# Editing a nanobody against a DUF1492 domain-containing protein

The surface this nanobody covers on its target, a DUF1492 domain-containing protein, is largely helical, with isoleucines and leucines lying beside glutamates, an arginine and other polar side chains. Every structure below, and every gain, loss or tie, is a computational estimate rather than a measurement.

Target: MGRNQTKADMLLKELKAIKTNTIELEKDIEATRGSVLSSPQWNDMKVSGGIKQSQTDKNVAIIDRCDTQIEQIQKNLKRKSEILKMIYQLEDKEHQNVLLAGYVNCETFDDACDSLKMSKAKYFTIKRKAIEKLNILI

Starting nanobody: QVQLQESGGGLVQPGGSLRLSCAASGSISGYLSLGWYRQPPGKQREWVATIFISGNTAYADSVKGRFAISRDNAKNTVYLQMNDLKPEDTAVYYCNALSPSSDSWGQGTQVTVSS

Predicted structure:
């Protein structure tokens, strides 16, 4: 690429990486829940006066085992919100829509072009301008 | 801390469809995951489907292509559309909501698939 990487370029790259990382953390939590729910110790239900205590233990076990993943997802969501607020400061709605399609709503820039009903040439022309404007604001 | 109430269960013939609803007592927009589980007669509770805060969905192999999970944040409701139902889908279906501090379960709704 002939253009130097700007703060805005790095911010948008971070936004896309947050999506991927969040999905991987979600998969980790799902796998852990499957293991906990199928374990013999977890299925040993105490129906006496401790039944409410047993449900609390099951709830805590998921949260305790996935505390790192949960904490990171919370950080990811907070950071995503911060970046989105910066994008929404752009005056031009078309600039906002181009960045959101490319970095948030779609997996590829081709999909973003299709979703906006926009040629690739027009899409990347607007994207370049949107990044330049975003770099001034941050 | 959120309370969950399932509805939409019932008796249906094989090949039929049902739509389950899970109404939450509060906002579901901040929950890390919202899911459906089921407990067939005499068996352990098993996972069915999950929708994550990212929008990603995942399904058990036994229901892929037949079931669809969705959410409506404005109504604080999670749905499970169940198509092409089979006798082995007979179970009590439970709604689940995971937040950073709680893992909440509903009381369940019975689904019976019988000819």
């Amino acid at each position: 690429m002939g253009r130097n990487q700007t703060k805005a370029d790095m911010l948008l790259k971070e936004l896309k990486a947050i999506k991927t990382n969040t999905i991987e953390l979600e998969k980790d939590i799902e796998a852990t829940r499957g293991s906990v729910l199928s374990s013999p110790q977890w299925n040993d239900m105490k129906v006496s006066g401790g039944i409410k205590q047993s449900q609390t233990d099951k709830n805590v076990a998921i949260i305790d085992r996935c505390d790192t993943q949960i904490e990171q997802i919370q950080k990811n969501l907070k950071r995503k919100s911060e970046i989105l607020k910066m994008i929404y400061q752009l005056e031009d709605k078309e600039h906002q829509n181009v960045l959101l399609a490319g970095y948030v709503n779609c997996e590829t820039f081709d999909d973003a072009c299709d979703s906006l009903k926009m040629s690739k040439a027009k899409y990347f022309t607007i994207k370049r301008k949107a990044i330049e404007k975003l770099n001034i604001l941050i | 801390q959120v309370q969950l109430q399932e509805s939409g269960g019932g008796l249906v013939q094989p090949g039929g469809s049902l739509r389950l609803s899970c109404a939450a007592s509060g906002s579901i927009s901040g929950y890390l995951s919202l899911g459906w589980y089921r407990q067939p007669p005499g068996k352990q509770r098993e996972w069915v489907a999950t929708i994550f805060i990212s929008g990603n969905t995942a399904y058990a192999d036994s229901v892929k292509g037949r079931f669809a999970i969705s959410r409506d944040n404005a109504k604080n409701t999670v749905y499970l559309q169940m198509n092409d139902l089979k006798p082995e889908d007979t179970a009590v279906y439970y709604c689940n909501a995971l937040s950073p501090s709680s893992d909440s379960w509903g009381q369940g709704t019975q689904v019976t698939v019988s000819s």

Numbering runs sequentially along each chain and follows no antibody scheme. At the outset, the binder's CDR2 loop lies across target E26, E30 and L77, and its CDR1 meets target I70 and I73. CDR3 reaches target R33, N59, I70 and Q74. The framework takes part too, with binder Y37 and W47 hydrogen bonding to target R33 and E30, respectively.

All edits are to the binder. Each mutant is made from the incumbent, the best design so far, and compared with it.

## Mutant 1: F52L, N96Y, S99T

With F52L in CDR2 and N96Y and S99T in CDR3, computed binding goes down sharply. In the starting design, binder F52 rests against target E26, while binder N96 and S99 only graze target R33 and I63. The mutant cannot be placed reliably, so its contacts are unknown. Losing the ring at 52 or adding one at 96 could be responsible, but the edits cannot be separated. The starting design remains the incumbent.

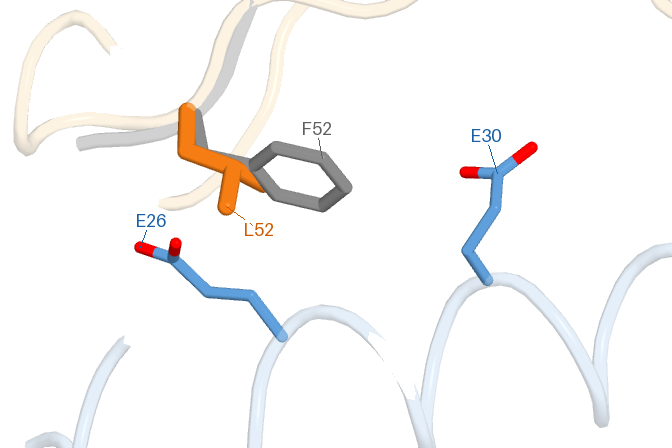
F52L near target E26 and E30, overlaid on the incumbent's pose, with the old side chain gray, the new one orange and target residues blue. In every panel, a dashed line is a polar contact in that particular model; only those that persist from model to model count as bonds in the text.

## Mutant 2: F52W, A58L, S99R

Combining F52W and A58L in CDR2 with S99R in CDR3 gives a mutant predicted to bind more tightly. Binder W52 keeps phenylalanine's contact with target E26, extends to target I29 and hydrogen bonds to target E30. Tryptophan offers both a broader ring and an NH donor, a natural match for a carboxylate beside a hydrophobic residue.

Binder L58 reaches target K27 and E30, where alanine made no lasting contact. Binder R99 gives up serine's faint touch on target I63 and finds no regular partner. Elsewhere, binder T50 settles against target E30, and binder P100 leaves target I70. The contacts point to CDR2, though this comparison cannot divide the credit. All three edits are carried forward in the new incumbent.

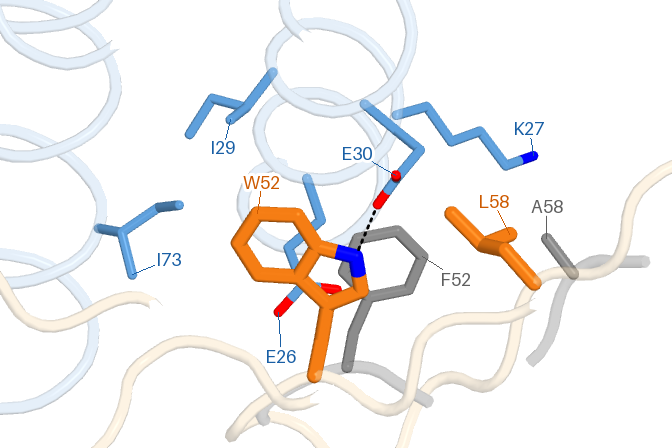
F52W and A58L with target E26, K27, I29, E30 and I73.

## Mutant 3: L32Y

L32Y, in CDR1, comes out far behind in the prediction. Binder L32 sits against target I70, one aliphatic side chain on another, and with tyrosine no dependable complex emerges. A long, rigid ring with a polar tip probably fits this nonpolar patch poorly. Leucine stays.

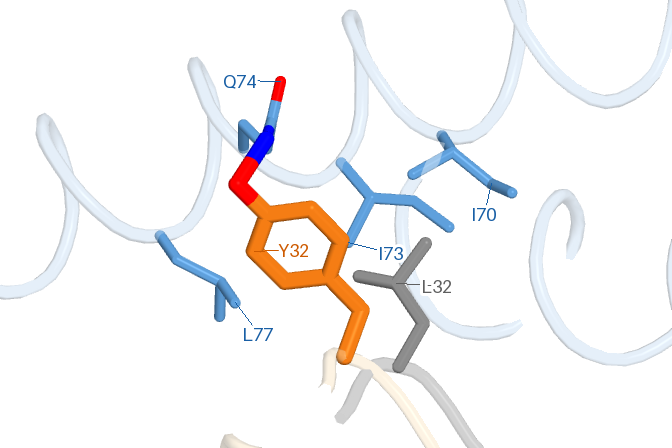
L32Y beside target I70, I73, Q74 and L77.

## Mutant 4: S33D, I53K, S54K

S33D in CDR1, together with I53K and S54K in CDR2, sends computed binding steeply down. In the incumbent, binder S33 is at the edge of target R33, binder I53 leans on target L77, and binder S54 hydrogen bonds to target E26. Aspartate near arginine and lysine near glutamate look complementary, yet the binding mode becomes uncertain. Charges are costly to pull out of water, and binder K53 would face a leucine, though no single edit can be blamed. None is kept.

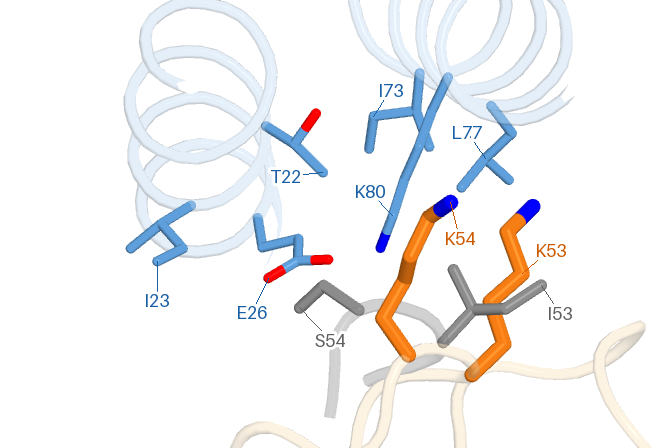
I53K and S54K, overlaid on the incumbent's pose, near target E26, L77 and K80.

## Mutant 5: W52F

The reversion W52F is predicted to bind much more weakly. Phenylalanine retains the contact with target E26 but loses target I29 and the hydrogen bond to target E30. Binder N56 and P100 also come away from target I23 and Q74. Because this edit stands alone, it shows that the incumbent depends on tryptophan, presumably for both its reach and its donor. W52 is retained.

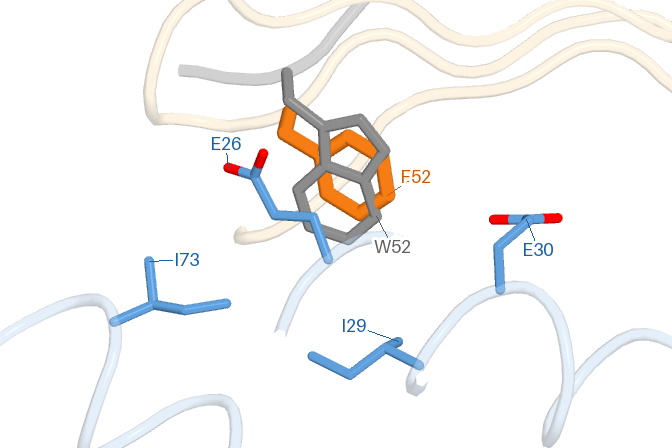
W52F with target E26, I29, E30 and I73.

## Mutant 6: L98Y

Computed binding drops a long way with L98Y in CDR3. Binder L98 only brushes target I29, R33 and I63, which might suggest room to grow, but the tyrosine mutant has no trustworthy placement. The ring and its hydroxyl may be hard to accommodate among these mostly nonpolar neighbors. The incumbent stands.

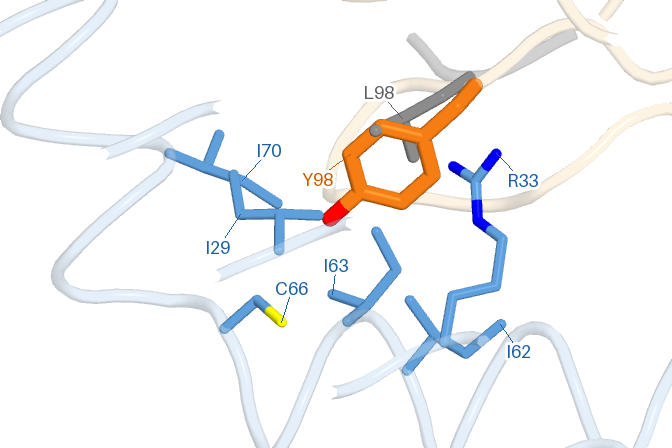
L98Y, overlaid on the incumbent's pose, among target I29, R33, I62 and I63.

## Mutant 7: S104D

S104D, in CDR3, leaves computed binding essentially unchanged. Serine has no consistent partner, and aspartate just skims target N59. The position probably remains exposed to water, where a charge costs little and earns little. The edit is not adopted.

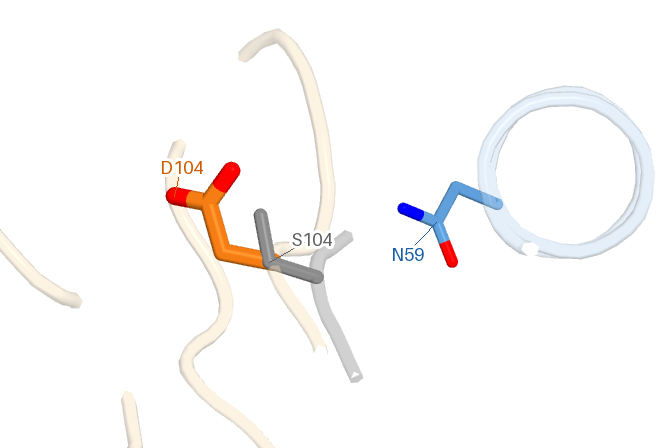
S104D near target N59.

## Mutant 8: L98G

The L98G mutant finishes well behind the incumbent in the prediction. Of leucine's light contacts with target I29, R33 and I63, only a trace of R33 remains, and the nanobody moves on the surface. Binder N56 and L58 now meet target E26, but binder Y37 loses its hydrogen bond to target R33, and binder I53 and P100 part from target L77 and Q74.

Glycine removes the side chain and loosens the backbone. The scattered losses suggest that leucine helps seat the whole binder, and it remains in place.

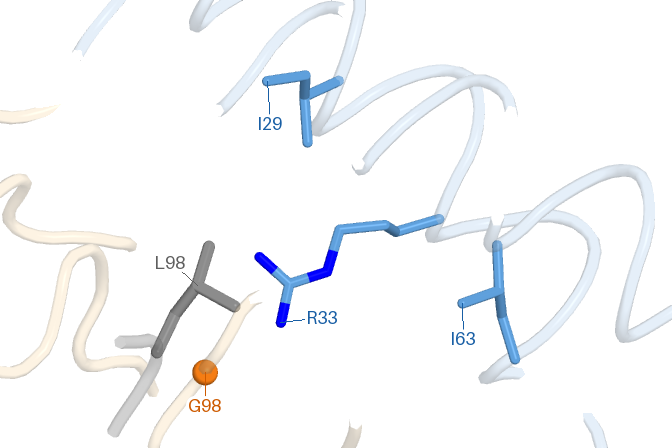
L98G with target I29, R33 and I63.

## Mutant 9: T50K, S54K, S104N

T50K and S54K in CDR2, with S104N in CDR3, are predicted to weaken binding greatly. The edits remove the short hydroxyl side chains at binder positions 50 and 54, which hydrogen bond to target E30 and E26; binder S104 has no regular contact to lose. No credible complex results. Lysine has the opposite charge to these glutamates but may be too long for spaces that threonine and serine fill. The set is discarded.

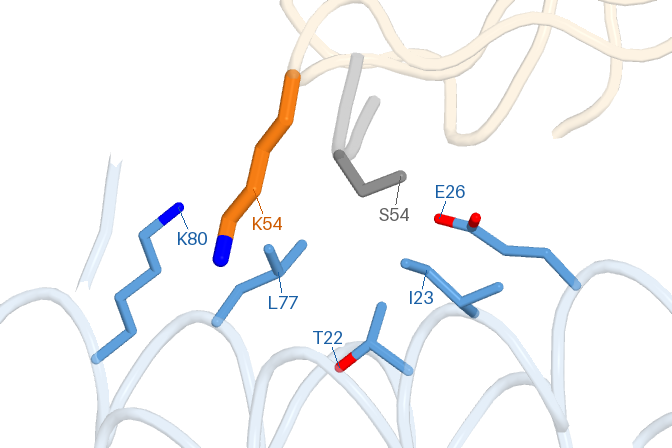
S54K, overlaid on the incumbent's pose, near target T22, I23 and E26.

## Mutant 10: L32D, W52F, R99S

With L32D in CDR1 and the reversions W52F and R99S, computed binding falls heavily. The nanobody is modelled in a different placement altogether. Binder residue 32 trades target I70 for a salt bridge with target R79. Binder residue 52 abandons target E26, I29 and E30 for M10, K13 and E14, and binder S99 forms a backbone hydrogen bond with target K7, where arginine was unengaged.

These new contacts probably reflect the loss of the original fit, as the mutant both removes the tryptophan and charges a hydrophobic position. The incumbent is unchanged.

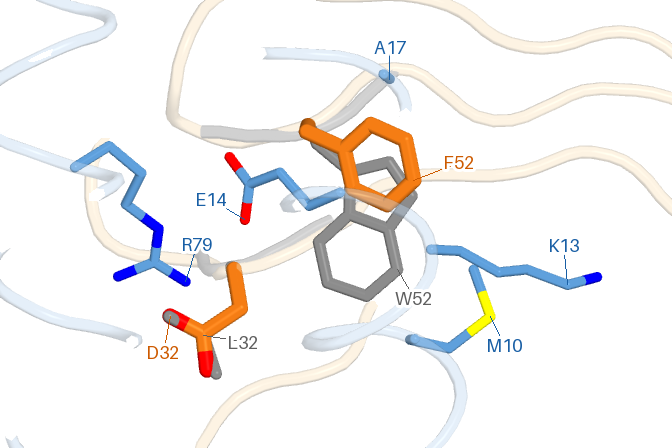
W52F and L32D with target M10, K13, E14 and R79, the incumbent overlaid on the mutant's pose.

## Mutant 11: L98I

L98I is predicted to bind more weakly. Isoleucine presses more firmly on target R33 but lacks leucine's glancing contacts with target I29 and I63. Binder N56 and L58 gain target E26, while L58 lets go of target E30. The two side chains are isomers, so shape is the likely issue: branching closer to the backbone may nudge the interface out of alignment. Leucine is kept.

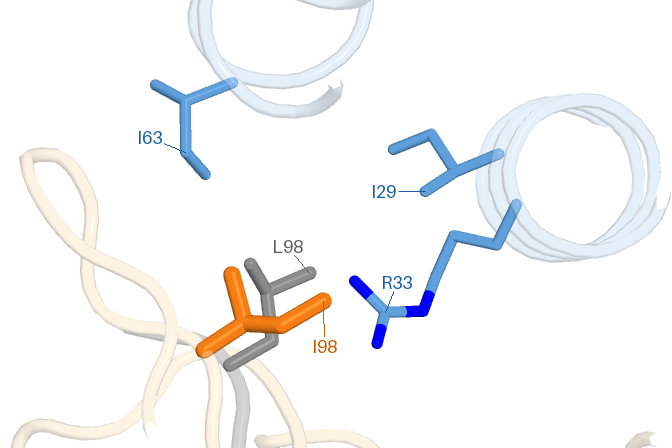
L98I beside target I29, R33 and I63.

## Mutant 12: W52F, L58A, L98F

The combination of W52F, L58A and L98F comes out behind in the prediction. Binder F52 lies against target E26 and E30, without the hydrogen bond or the reach to I29, and binder A58 loses target K27 and E30. Binder F98 makes firm contact with target R33 and I62.

The nanobody also shifts: binder W47 disengages from target E30, and binder P100 moves from target Q74 to I70. The setback is smaller than with W52F alone, so another edit may partly compensate, perhaps the ring at 98. None carries forward.

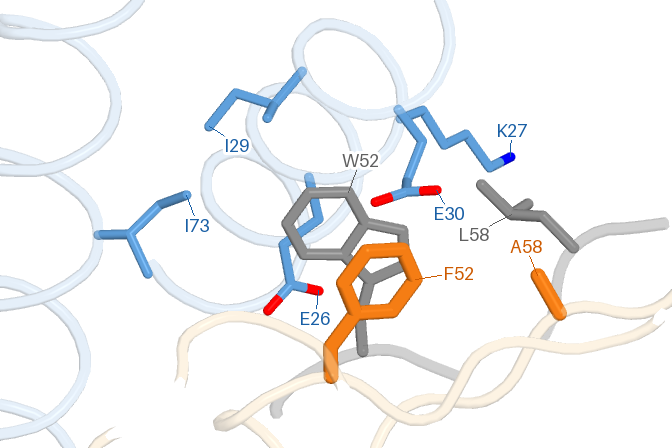
W52F and L58A with target E26, K27, I29 and E30.

## Mutant 13: I53W

Under I53W, in CDR2, computed binding goes down by a wide margin. Isoleucine makes a compact hydrophobic contact with target L77, whereas the tryptophan mutant cannot be positioned with any assurance. Although tryptophan suits the neighboring position, it is probably too bulky here. I53 stays.

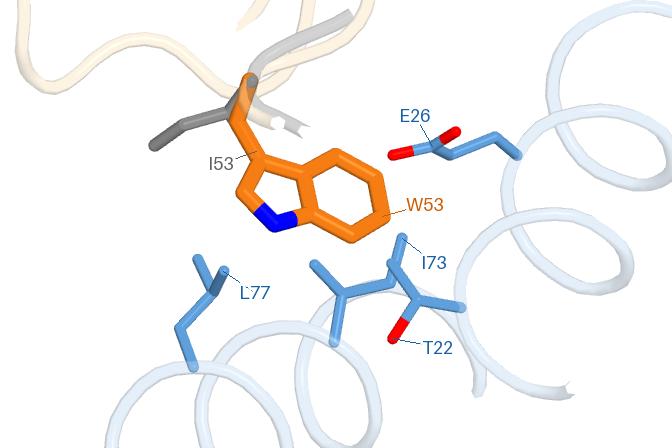
I53W, overlaid on the incumbent's pose, near target T22, E26, I73 and L77.

## Mutant 14: L32F, S33G, L58I

A mutant carrying L32F, S33G and L58I is predicted to bind far more weakly. The original binder residues meet target I70, the fringe of R33, and K27 and E30, respectively; where their replacements sit is unresolved. The result agrees with L32Y in suggesting that a ring fits poorly at 32, but a more flexible CDR1 or altered branching at 58 could also contribute. The incumbent holds.

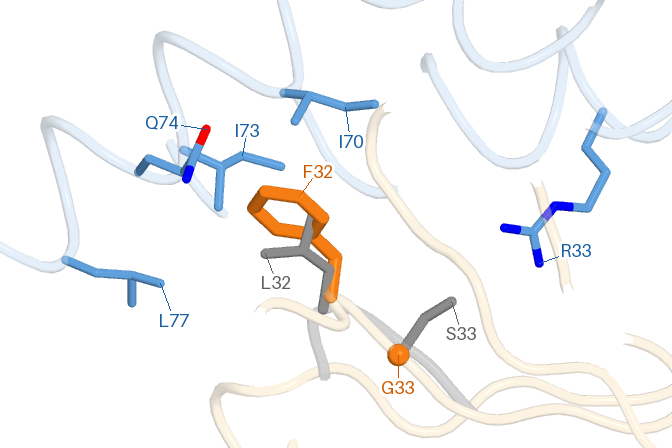
L32F and S33G, overlaid on the incumbent's pose, near target R33, I70 and I73.

## Mutant 15: I53Y, L58F, L98S

I53Y, L58F and L98S together trail far behind in the prediction, with no reliable binding mode. Rings replace the aliphatic side chains facing target L77 and target K27 and E30, and a small polar residue replaces the leucine near target I29, R33 and I63. Single edits have already shown positions 53 and 98 to be sensitive, so little can be concluded about L58F. All three are dropped.

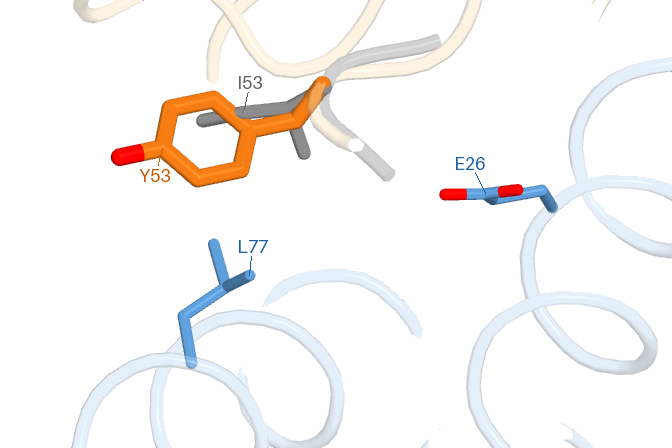
I53Y, overlaid on the incumbent's pose, near target E26 and L77.

## Mutant 16: L58W, L98R, D103L

Computed binding goes down severely when L58W joins L98R and D103L in CDR3. Binder D103 forms a salt bridge with target R33 and touches target N59. The mutant removes that negative charge, puts a positive one near the same arginine, and enlarges the residue beside target K27 and E30. Repulsion or crowding is plausible, but the modelled complex is too uncertain to tell. The edits go no further.

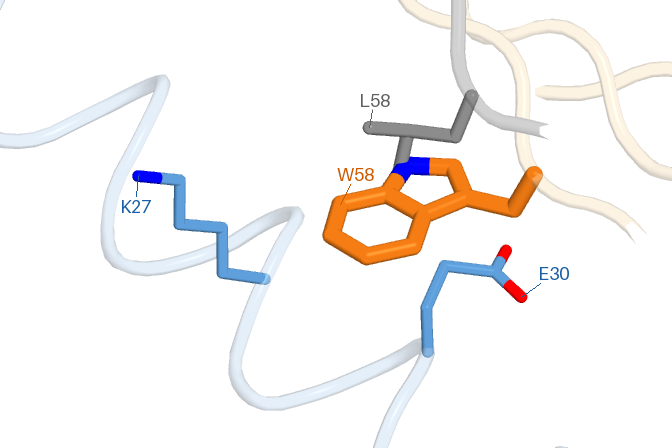
L58W with target K27 and E30.

## Mutant 17: D103Y

D103Y, on its own, makes computed binding go up. Aspartate's salt bridge is gone, but binder Y103 lies against target R33, N59, I62 and I63, with a backbone hydrogen bond to N59. An aromatic ring can rest along an arginine while covering nearby isoleucines, and that buried surface probably outweighs the ion pair.

Target R33 also changes partners. It loses hydrogen bonds from binder Y37 and N96, gains one from binder S33, and now contacts binder W52. This mutant becomes the incumbent.

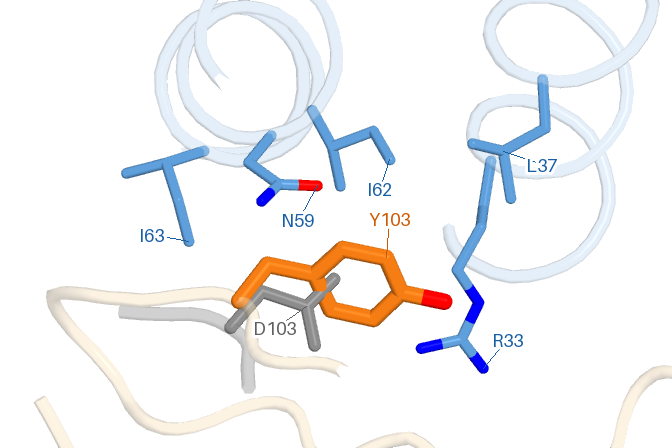
D103Y with target R33, L37, N59, I62 and I63.

## Mutant 18: L58M, P100A, S102E

L58M in CDR2, with P100A and S102E in CDR3, is predicted to bind much more weakly. Binder M58 spreads beyond leucine's contact with target E30 to E26 and K27, and binder N56 gains a hydrogen bond to target E26. However, binder A100 loses target Q74, and binder E102 lacks serine's slight contact with target I63.

Binder Y103, though unedited, pulls away from target N59 and I62 and loses its backbone hydrogen bond. Removing a rigid proline or adding a charge may unsettle CDR3, outweighing the new CDR2 contacts. The incumbent is retained.

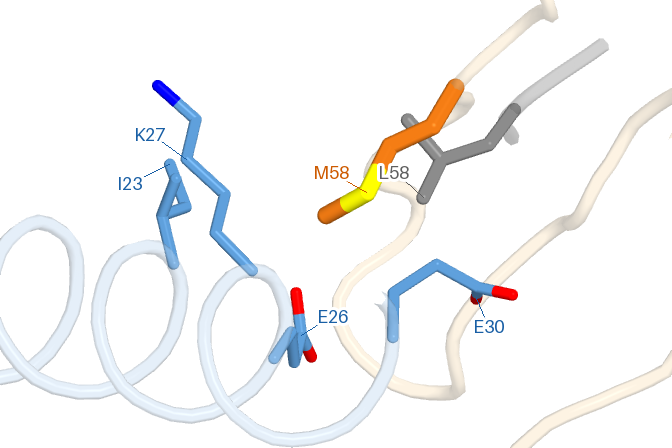
L58M with target I23, E26, K27 and E30.

## What this target wants

The best design is mutant 17, which carries F52W, A58L, S99R and D103Y and is predicted to bind far more tightly than the starting nanobody. Its interface is modelled with confidence.

Final nanobody: QVQLQESGGGLVQPGGSLRLSCAASGSISGYLSLGWYRQPPGKQREWVATIWISGNTLYADSVKGRFAISRDNAKNTVYLQMNDLKPEDTAVYYCNALRPSSYSWGQGTQVTVSS

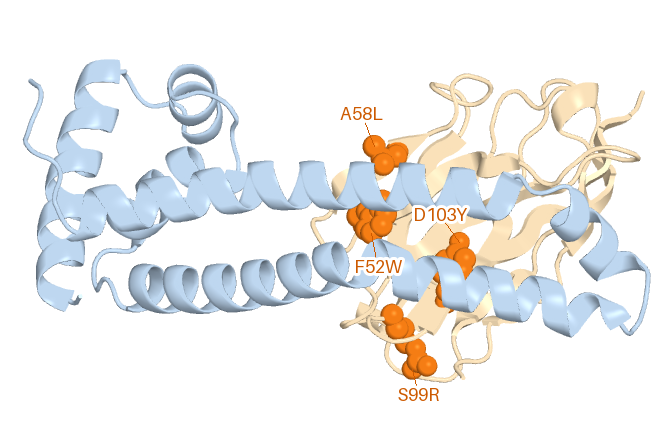
The whole final complex, with the target pale blue, the binder pale orange and side chains that differ from the start as orange spheres.

The predictions favor two aromatic anchors on the binder, each supported by a single-edit comparison. Tryptophan at 52 covers target E26, I29, E30 and R33 and donates a hydrogen bond to E30. Tyrosine at 103 spans target R33, N59, I62 and I63.

Around them, the favored design satisfies the target's glutamates with neutral donors: binder W47 and T50 for E30, and binder S54 for E26. Binder S33 hydrogen bonds to target R33. In the framework, binder Y37 and W105 rest against target L37, with W105 also touching target Q55 and hydrogen bonding to N59.

Medium-sized aliphatic side chains are preferred at binder L32, facing target I70, and binder I53, facing target L77. Leucine is the best residue tried at binder position 98 despite its light contacts. Binder L58 and P100 add contacts with target E30 and Q74, but neither they nor binder R99 are tested in isolation.

The predictions argue against large rings at 32 and 53, against shrinking the tryptophan at 52, and against glycine, isoleucine or tyrosine at 98. They give no support to adding charges simply because an opposite charge is nearby. What they favor on this surface is side chains shaped to fit, with their polar groups placed to meet a partner.